The target is a bacterial PE-PGRS family protein, or possibly one domain of it. The site is a mostly helical patch with adjoining loops, and the binder is a nanobody. All structures and effects on binding described here are computed, not measured.

Target sequence: MITVNVKPGSKKGPLVQTHDDGTLTIYVPERAVDGKANEAVTKLLAAHLGVPKSRLELVSGATARVKRFRVTP

Starting nanobody sequence: EVQLVESGGGLVQPGGSLTLSCAASGFTFILSAMAWYRQAPGKKRELVAGIGTGGIPNYMDSVKGRFTISRDNAKNSVYLQMNSLRAEDTAVYYCAAYDNFHDDDVAYWGQGTLVTVSS

Backbone model:
């Protein structure tokens, strides 16, 4: 499980920050609750982890700033 | 034009080691996650190891502890150090690059380098 704090509509984005507790903050220029924002977060996370996008599954937080992802085989 | 050129494949005995290299050009390497895939005859192509833009590696379970992926952004290169090789590792190994502009997982593939592990 990977916990991501999303900052949508941000001019800082695209940007991935890692924290000492193992959580991430991901900044995206796309606006919140847009399917485009979730897609942008998924792409940035996949690139950060070095896994194909198809191996990332959003487990919770589809409409929330705090999202949890799982890397599937 | 994008090019991914693999090298370092060959014939090796079980327990042996090889280092694969992939030289990349034609795209912004530092913005791309990179990976090694492999395909044995009659089998589907499978992800062996990936490395994120910041250098975070991941591995398929059967190669953890034996294989190490790395990248050198100054040389636009990605490497796979393969140790404790087994017959099951025999395959064509492909360098792969991801990008953020395509819906498909892998944007670019190399031509592959053959690794044969035989006693």
């Amino acid at each position: 499980m990977i916990t991501v704090n999303v900052k949508p509509g941000s001019k800082k984005g695209p940007l991935v920050q890692t924290h000492d507790d193992g959580t991430l903050t991901i900044y995206v220029p796309e606006r919140a609750v847009d399917g485009k924002a979730n897609e942008a977060v998924t792409k940035l996370l996949a690139a950060h982890l070095g896994v194909p996008k198809s191996r990332l599954e959003l487990v919770s937080g589809a409409t929330a700033r705090v999202k949890r992802f799982r890397v599937t085989p | 034009e994008v090019q991914l050129v693999e090298s370092g494949g060959g014939l090796v005995q079980p327990g042996g080691s090889l280092t694969l290299s992939c030289a990349a050009s034609g795209f912004t390497f530092i913005l791309s996650a990179m990976a090694w895939y492999r395909q044995a005859p009659g089998k589907k192509r499978e992800l062996v190891a990936g490395i994120g833009t910041g250098g975070i590696p991941n591995y398929m379970d059967s190669v953890k502890g034996r294989f190490t992926i790395s990248r050198d952004n100054a040389k636009n290169s990605v490497y796979l150090q393969m140790n404790s090789l087994r017959a099951e590792d025999t395959a064509v190994y492909y360098c792969a690059a991801y990008d953020n502009f395509h819906d498909d997982d892998v944007a670019y593939w190399g031509q592959g380098t053959l690794v044969t592990v035989s006693s």

Numbering is sequential along each chain, not by an antibody scheme. The site centers on target residues Lys43 to Arg55. Each design mutates the parent sequence, the best nanobody so far.

The first design, p.Asp105Gly in CDR3, scores below the starting sequence. Asp105 rests against target Pro52 and Ser54 and hydrogen-bonds to the serine's side chain and backbone. Glycine has no side chain to do this, which may be why the model finds no reliable pose.

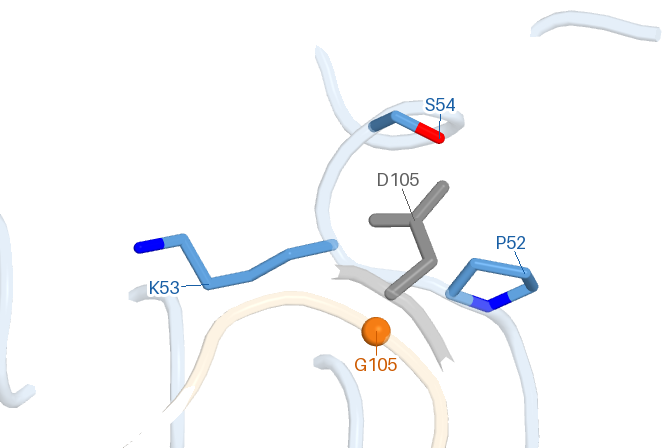
Mutation p.Asp105Gly beside target Pro52, Lys53 and Ser54, with the old side chain gray, the new residue orange and the target blue. Dashes in these pictures mark polar contacts in a single prediction; some don't hold up in repeat predictions, and the text doesn't count them.

With p.Asn58His in CDR2 and p.Asn100Pro in CDR3, predicted affinity is lower. In the parent, Asn58 hydrogen-bonds to the backbone of target Leu49 and Gly50, and Asn100 has a backbone hydrogen bond with target Lys43. The variant's placement is uncertain, and either mutation could be responsible.

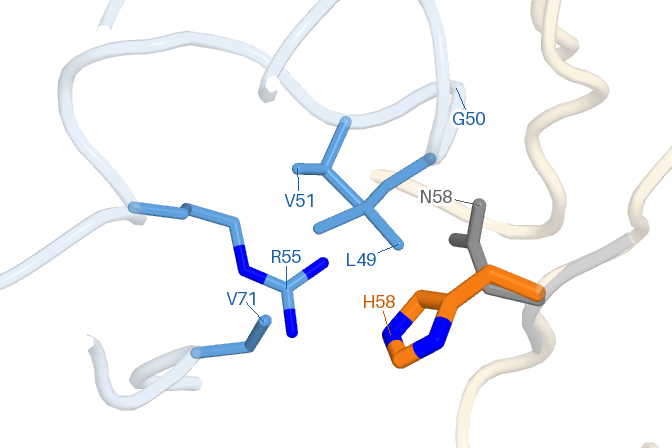
Mutation p.Asn58His with target Leu49, Gly50, Val51 and Arg55.

The CDR1 mutation p.Ala33Gly scores far above the parent sequence and is carried forward. Ala33 presses on target Ala47, whereas glycine only grazes Ala47 and Gly50. Binder Tyr98 now reaches target Gly50, Asn100 meets target Leu44, and Asp103 forms a salt bridge with target Lys43. Binder Ile56 leaves target His48, and Asn100 and His102 lose their backbone hydrogen bonds. Removing the methyl group plausibly lets the nanobody settle differently against the helix.

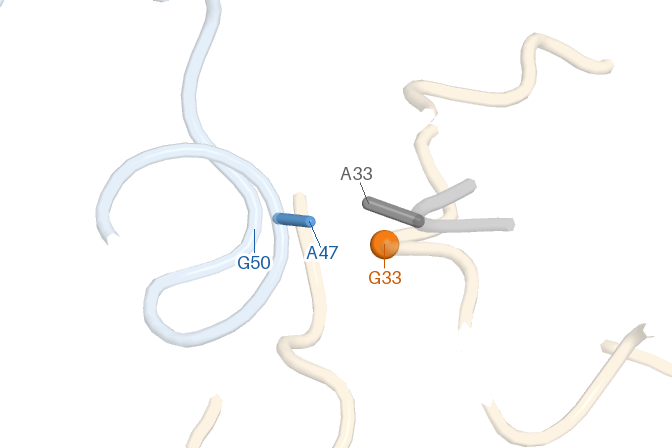
Mutation p.Ala33Gly facing target Ala47 and Gly50.

Combining p.Asp103Gly and p.Asp104Tyr in CDR3 makes binding much less likely, by the model. Both aspartates have backbone hydrogen bonds with target Lys53, and Asp103 supplies the salt bridge. No dependable pose emerges. Losing negative charge beside the target's lysines is a plausible cause, though the mutations are not separated.

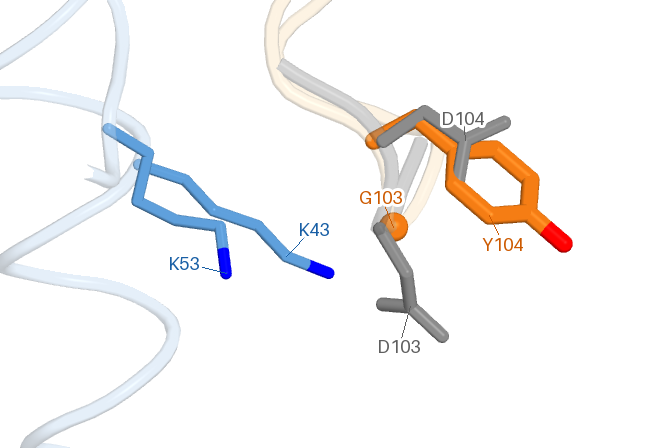
Mutations p.Asp103Gly and p.Asp104Tyr with target Lys43 and Lys53.

Predicted affinity is much lower for p.Tyr98Ile in CDR3. Tyrosine covers target Gly50, Val51 and Pro52; the smaller isoleucine keeps only Val51 and Pro52. Binder His102 regains its backbone bond with target Lys53, but Asn100 loses target Leu44, and Asp103 loses its salt bridge and backbone bond. The cost may lie in this wider rearrangement of the loop.

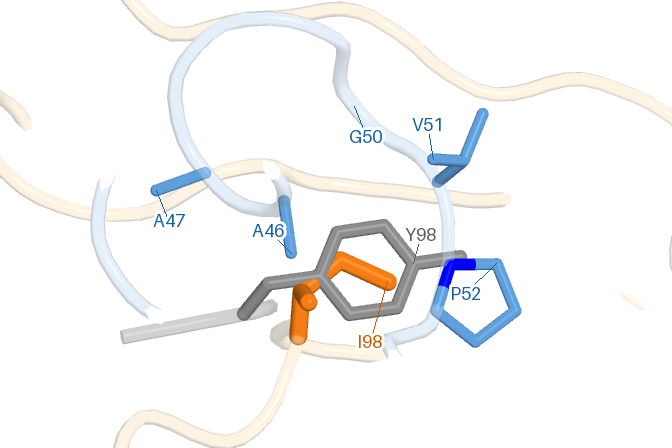
Mutation p.Tyr98Ile near target Gly50, Val51 and Pro52.

The design with p.Asp104Asn and p.Asp105Asn scores far below the parent sequence. The aspartates lie along target Pro52 to Ser54, and their replacements cannot be placed with confidence. Asparagine keeps roughly the same shape and can still hydrogen-bond, so the result suggests that a carboxylate matters at one or both positions.

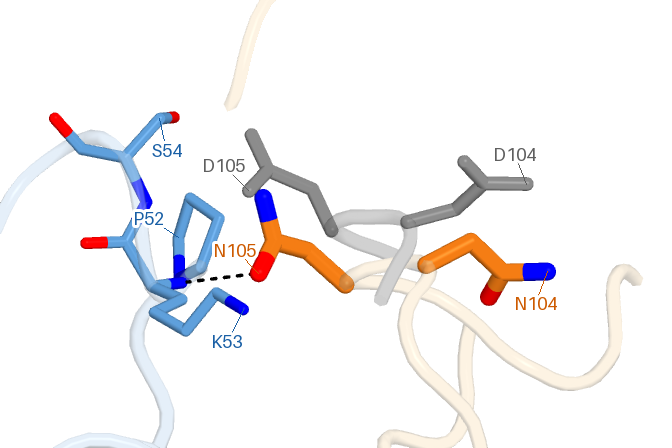
Mutations p.Asp104Asn and p.Asp105Asn beside target Pro52, Lys53 and Ser54.

By the model, p.Tyr98Met is much less likely to bind. Tyrosine's ring lies on the target's Gly50 to Pro52 loop, while the methionine variant has no settled pose. A flexible hydrophobic chain appears to be a poor substitute for the ring in this parent.

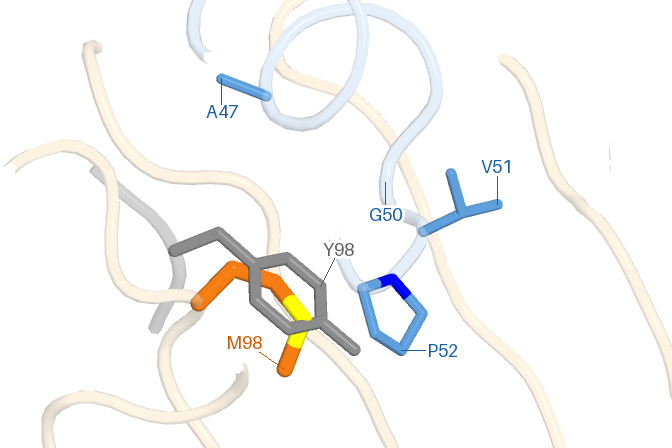
Mutation p.Tyr98Met with target Ala47, Gly50, Val51 and Pro52.

Together, p.Tyr98Ile and p.Asn100Pro score above the parent sequence, and both are kept. Ile98 covers the same target loop as tyrosine and adds target Ala46. Where Asn100 lay against target Lys43 and Leu44, proline meets Leu44 and Ala47. Binder Phe101 gains target Pro14, while Asp104 loses its backbone bond with target Lys53. Since Ile98 alone scores far lower on the same parent, Pro100 makes the difference here, perhaps by shaping CDR3 so that isoleucine fits.

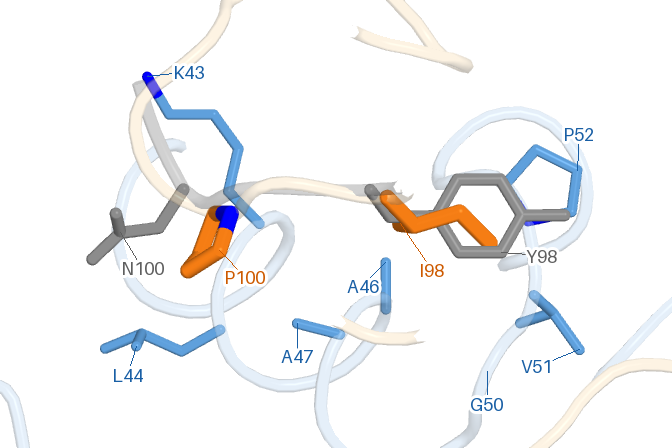
Mutations p.Tyr98Ile and p.Asn100Pro with target Leu44, Ala46, Ala47 and Gly50 to Pro52.

Next, p.Ile98Glu gives much lower predicted affinity. Isoleucine sits on the nonpolar surface of target Ala46, Gly50, Val51 and Pro52. Glutamate yields no trustworthy pose, consistent with the cost of burying a charge there.

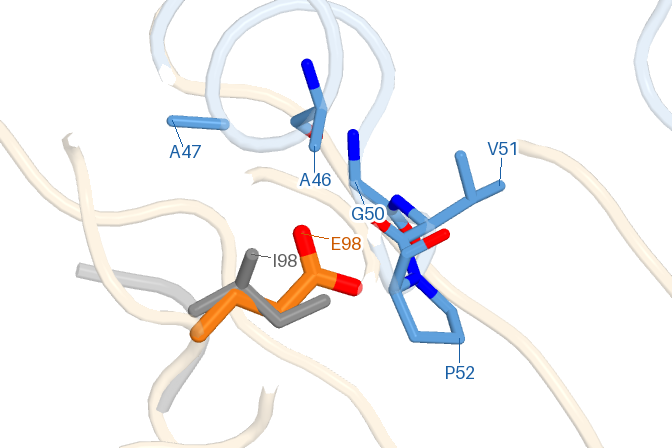
Mutation p.Ile98Glu, laid onto the parent's pose, with target Ala46, Ala47 and Gly50 to Pro52.

Pairing p.Thr53Pro in CDR2 with p.His102Ser in CDR3 scores below the parent sequence. Thr53 touches target Ala47 and bonds to it backbone to backbone. Proline, which has no amide hydrogen, lacks that bond and shifts to target His48. Binder Asn58 and Ile98 both lose target Gly50, although Ile98 gains target Ala47. Binder position 102 makes only glancing contact as either residue.

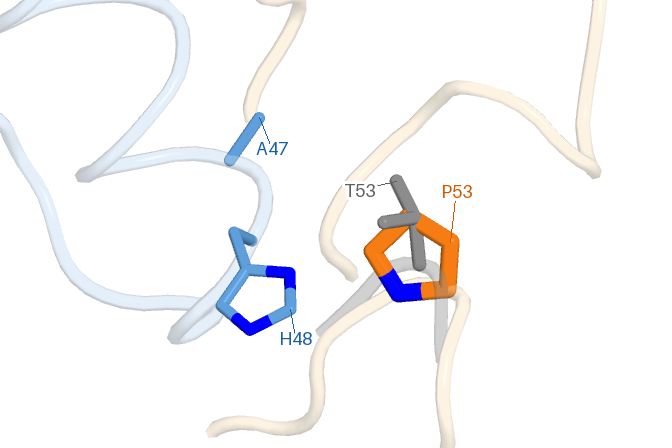
Mutation p.Thr53Pro beside target Ala47 and His48.

The model rates p.Ile51Leu in CDR2 plus p.Asp105Thr as much less likely to bind. Ile51 only brushes target Leu49 and Gly50, whereas Asp105 is hydrogen-bonded to target Ser54. That makes the lost aspartate the likelier cause, but the pose is unresolved and the leucine may contribute.

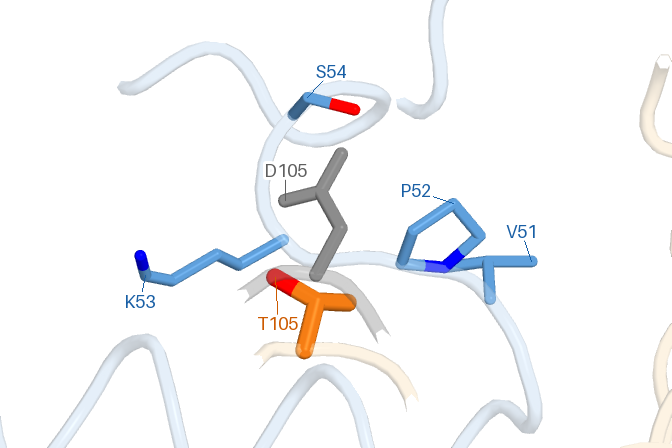
Mutation p.Asp105Thr along target Val51 to Ser54.

On its own, p.Thr53Pro scores far below the parent sequence. Proline again trades target Ala47 for His48, and binder Asn58 loses its bond to target Gly50 while picking up contact with Val51. This supports a role for the backbone bond to Ala47. The contacts do not explain why the drop is smaller alongside p.His102Ser.

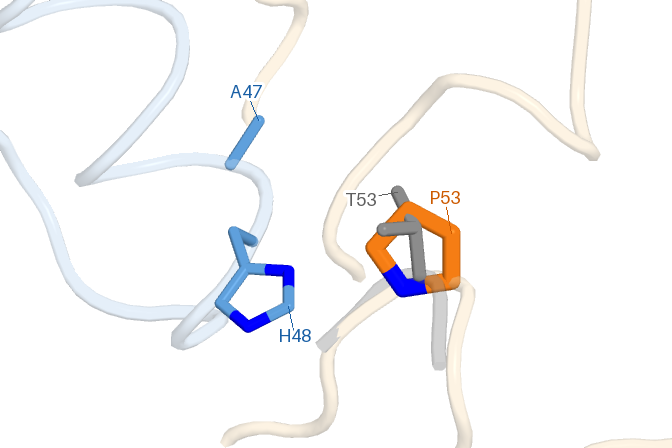
The single mutation p.Thr53Pro with target Ala47 and His48.

Predicted affinity is higher with p.Pro57Thr in CDR2 and p.Pro100Ile, and this design becomes the parent sequence. Position 57 has no lasting target contact before or after. Ile100 keeps target Leu44, leaves Ala47 and takes over the Pro14 contact from binder Phe101. Binder His102 and Asp104 regain backbone bonds with target Lys53. A larger aliphatic side chain may span Pro14 and Leu44 better, but an indirect effect of Thr57 cannot be excluded.

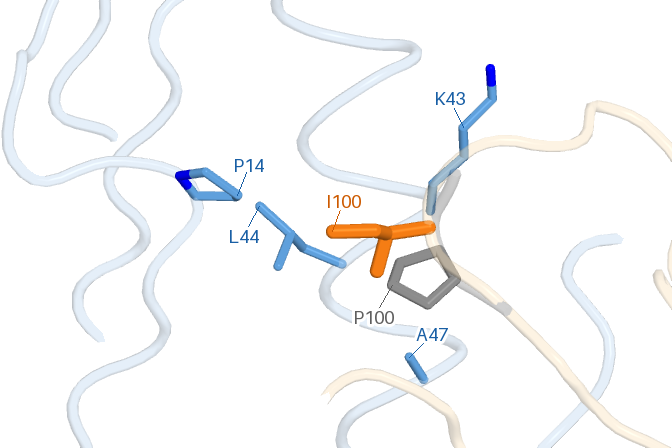
Mutation p.Pro100Ile with target Pro14, Lys43, Leu44 and Ala47.

Introducing p.Gly52Leu in CDR2 leaves the nanobody much less likely to bind, by the model. Gly52 skims target Ala47 through Gly50. The variant has no convincing pose, probably because so close an approach leaves no room for leucine.

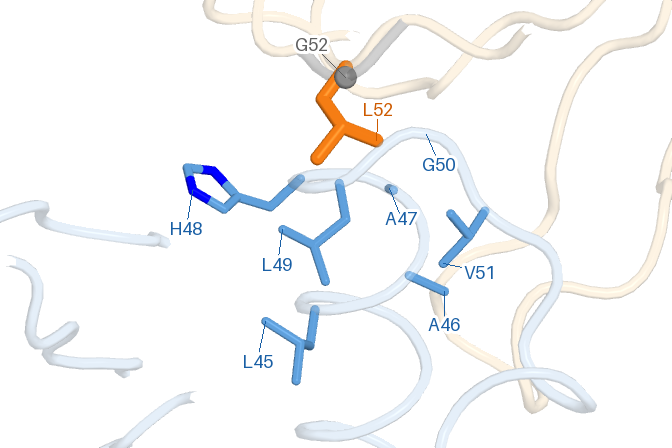
Mutation p.Gly52Leu, laid onto the parent's pose, with target Leu45 to Val51.

The CDR2 pair p.Thr53Gln and p.Ile56Asn has lower predicted affinity. Gln53 preserves the backbone bond with target Ala47 but leans on His48 instead. Ile56 rests on target His48 in this parent, whereas Asn56 scarcely reaches His48 and Leu49. Framework Leu47 of the binder also loses target Arg55. Looser packing may account for the decline.

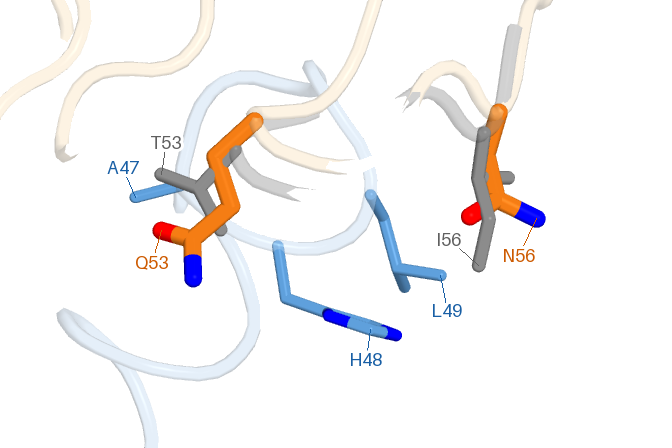
Mutations p.Thr53Gln and p.Ile56Asn with target Ala47, His48 and Leu49.

The mutation p.Ile56Ser scores about level with the parent sequence and is not carried forward. Serine gives up the packing on target His48 for faint contact with His48 and Leu49. Binder Thr53 gains a backbone-to-backbone bond with target His48, which may compensate.

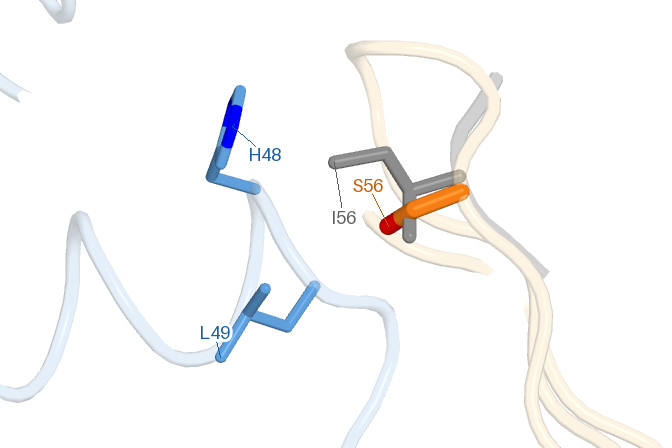
Mutation p.Ile56Ser near target His48 and Leu49.

The best design of the series carries p.Ala33Gly, p.Pro57Thr, p.Tyr98Ile and p.Asn100Ile relative to the start. It scores far above the starting sequence, and its interface is predicted with confidence.

Final nanobody sequence: EVQLVESGGGLVQPGGSLTLSCAASGFTFILSGMAWYRQAPGKKRELVAGIGTGGITNYMDSVKGRFTISRDNAKNSVYLQMNSLRAEDTAVYYCAAIDIFHDDDVAYWGQGTLVTVSS

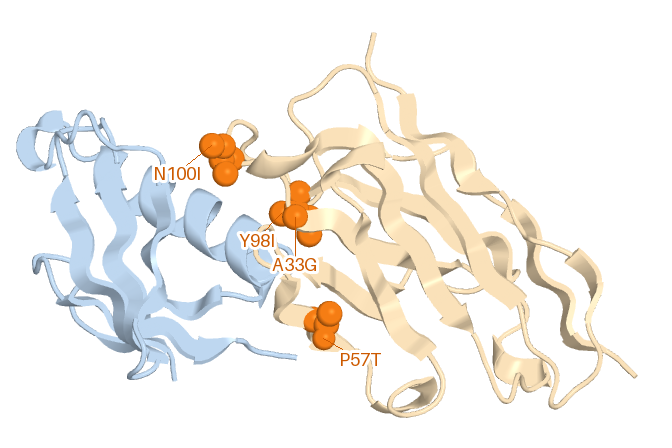
The whole final complex, with the target pale blue, the binder pale orange and side chains that differ from the start as orange spheres.

Against this target, the predictions favor a close approach around target Ala47 to Gly50, with glycine at binder positions 33 and 52, a backbone hydrogen bond from Thr53, and Asn58 bonding to the target's backbone. They favor nonpolar CDR3 side chains, with Ile98 on target Ala46 and Gly50 to Pro52, and Ile100 on target Pro14 and Leu44. These positions are best chosen together, since Ile98 scores poorly alongside Asn100. They also favor keeping binder Asp103 to Asp105 acidic, facing target Lys43, Lys53 and Ser54. Binder position 56 is more forgiving and tolerates serine. The changes to avoid, by the model, are bulk at 52, proline at 53, glutamate or methionine at 98, and removal of the CDR3 carboxylates at 103 to 105.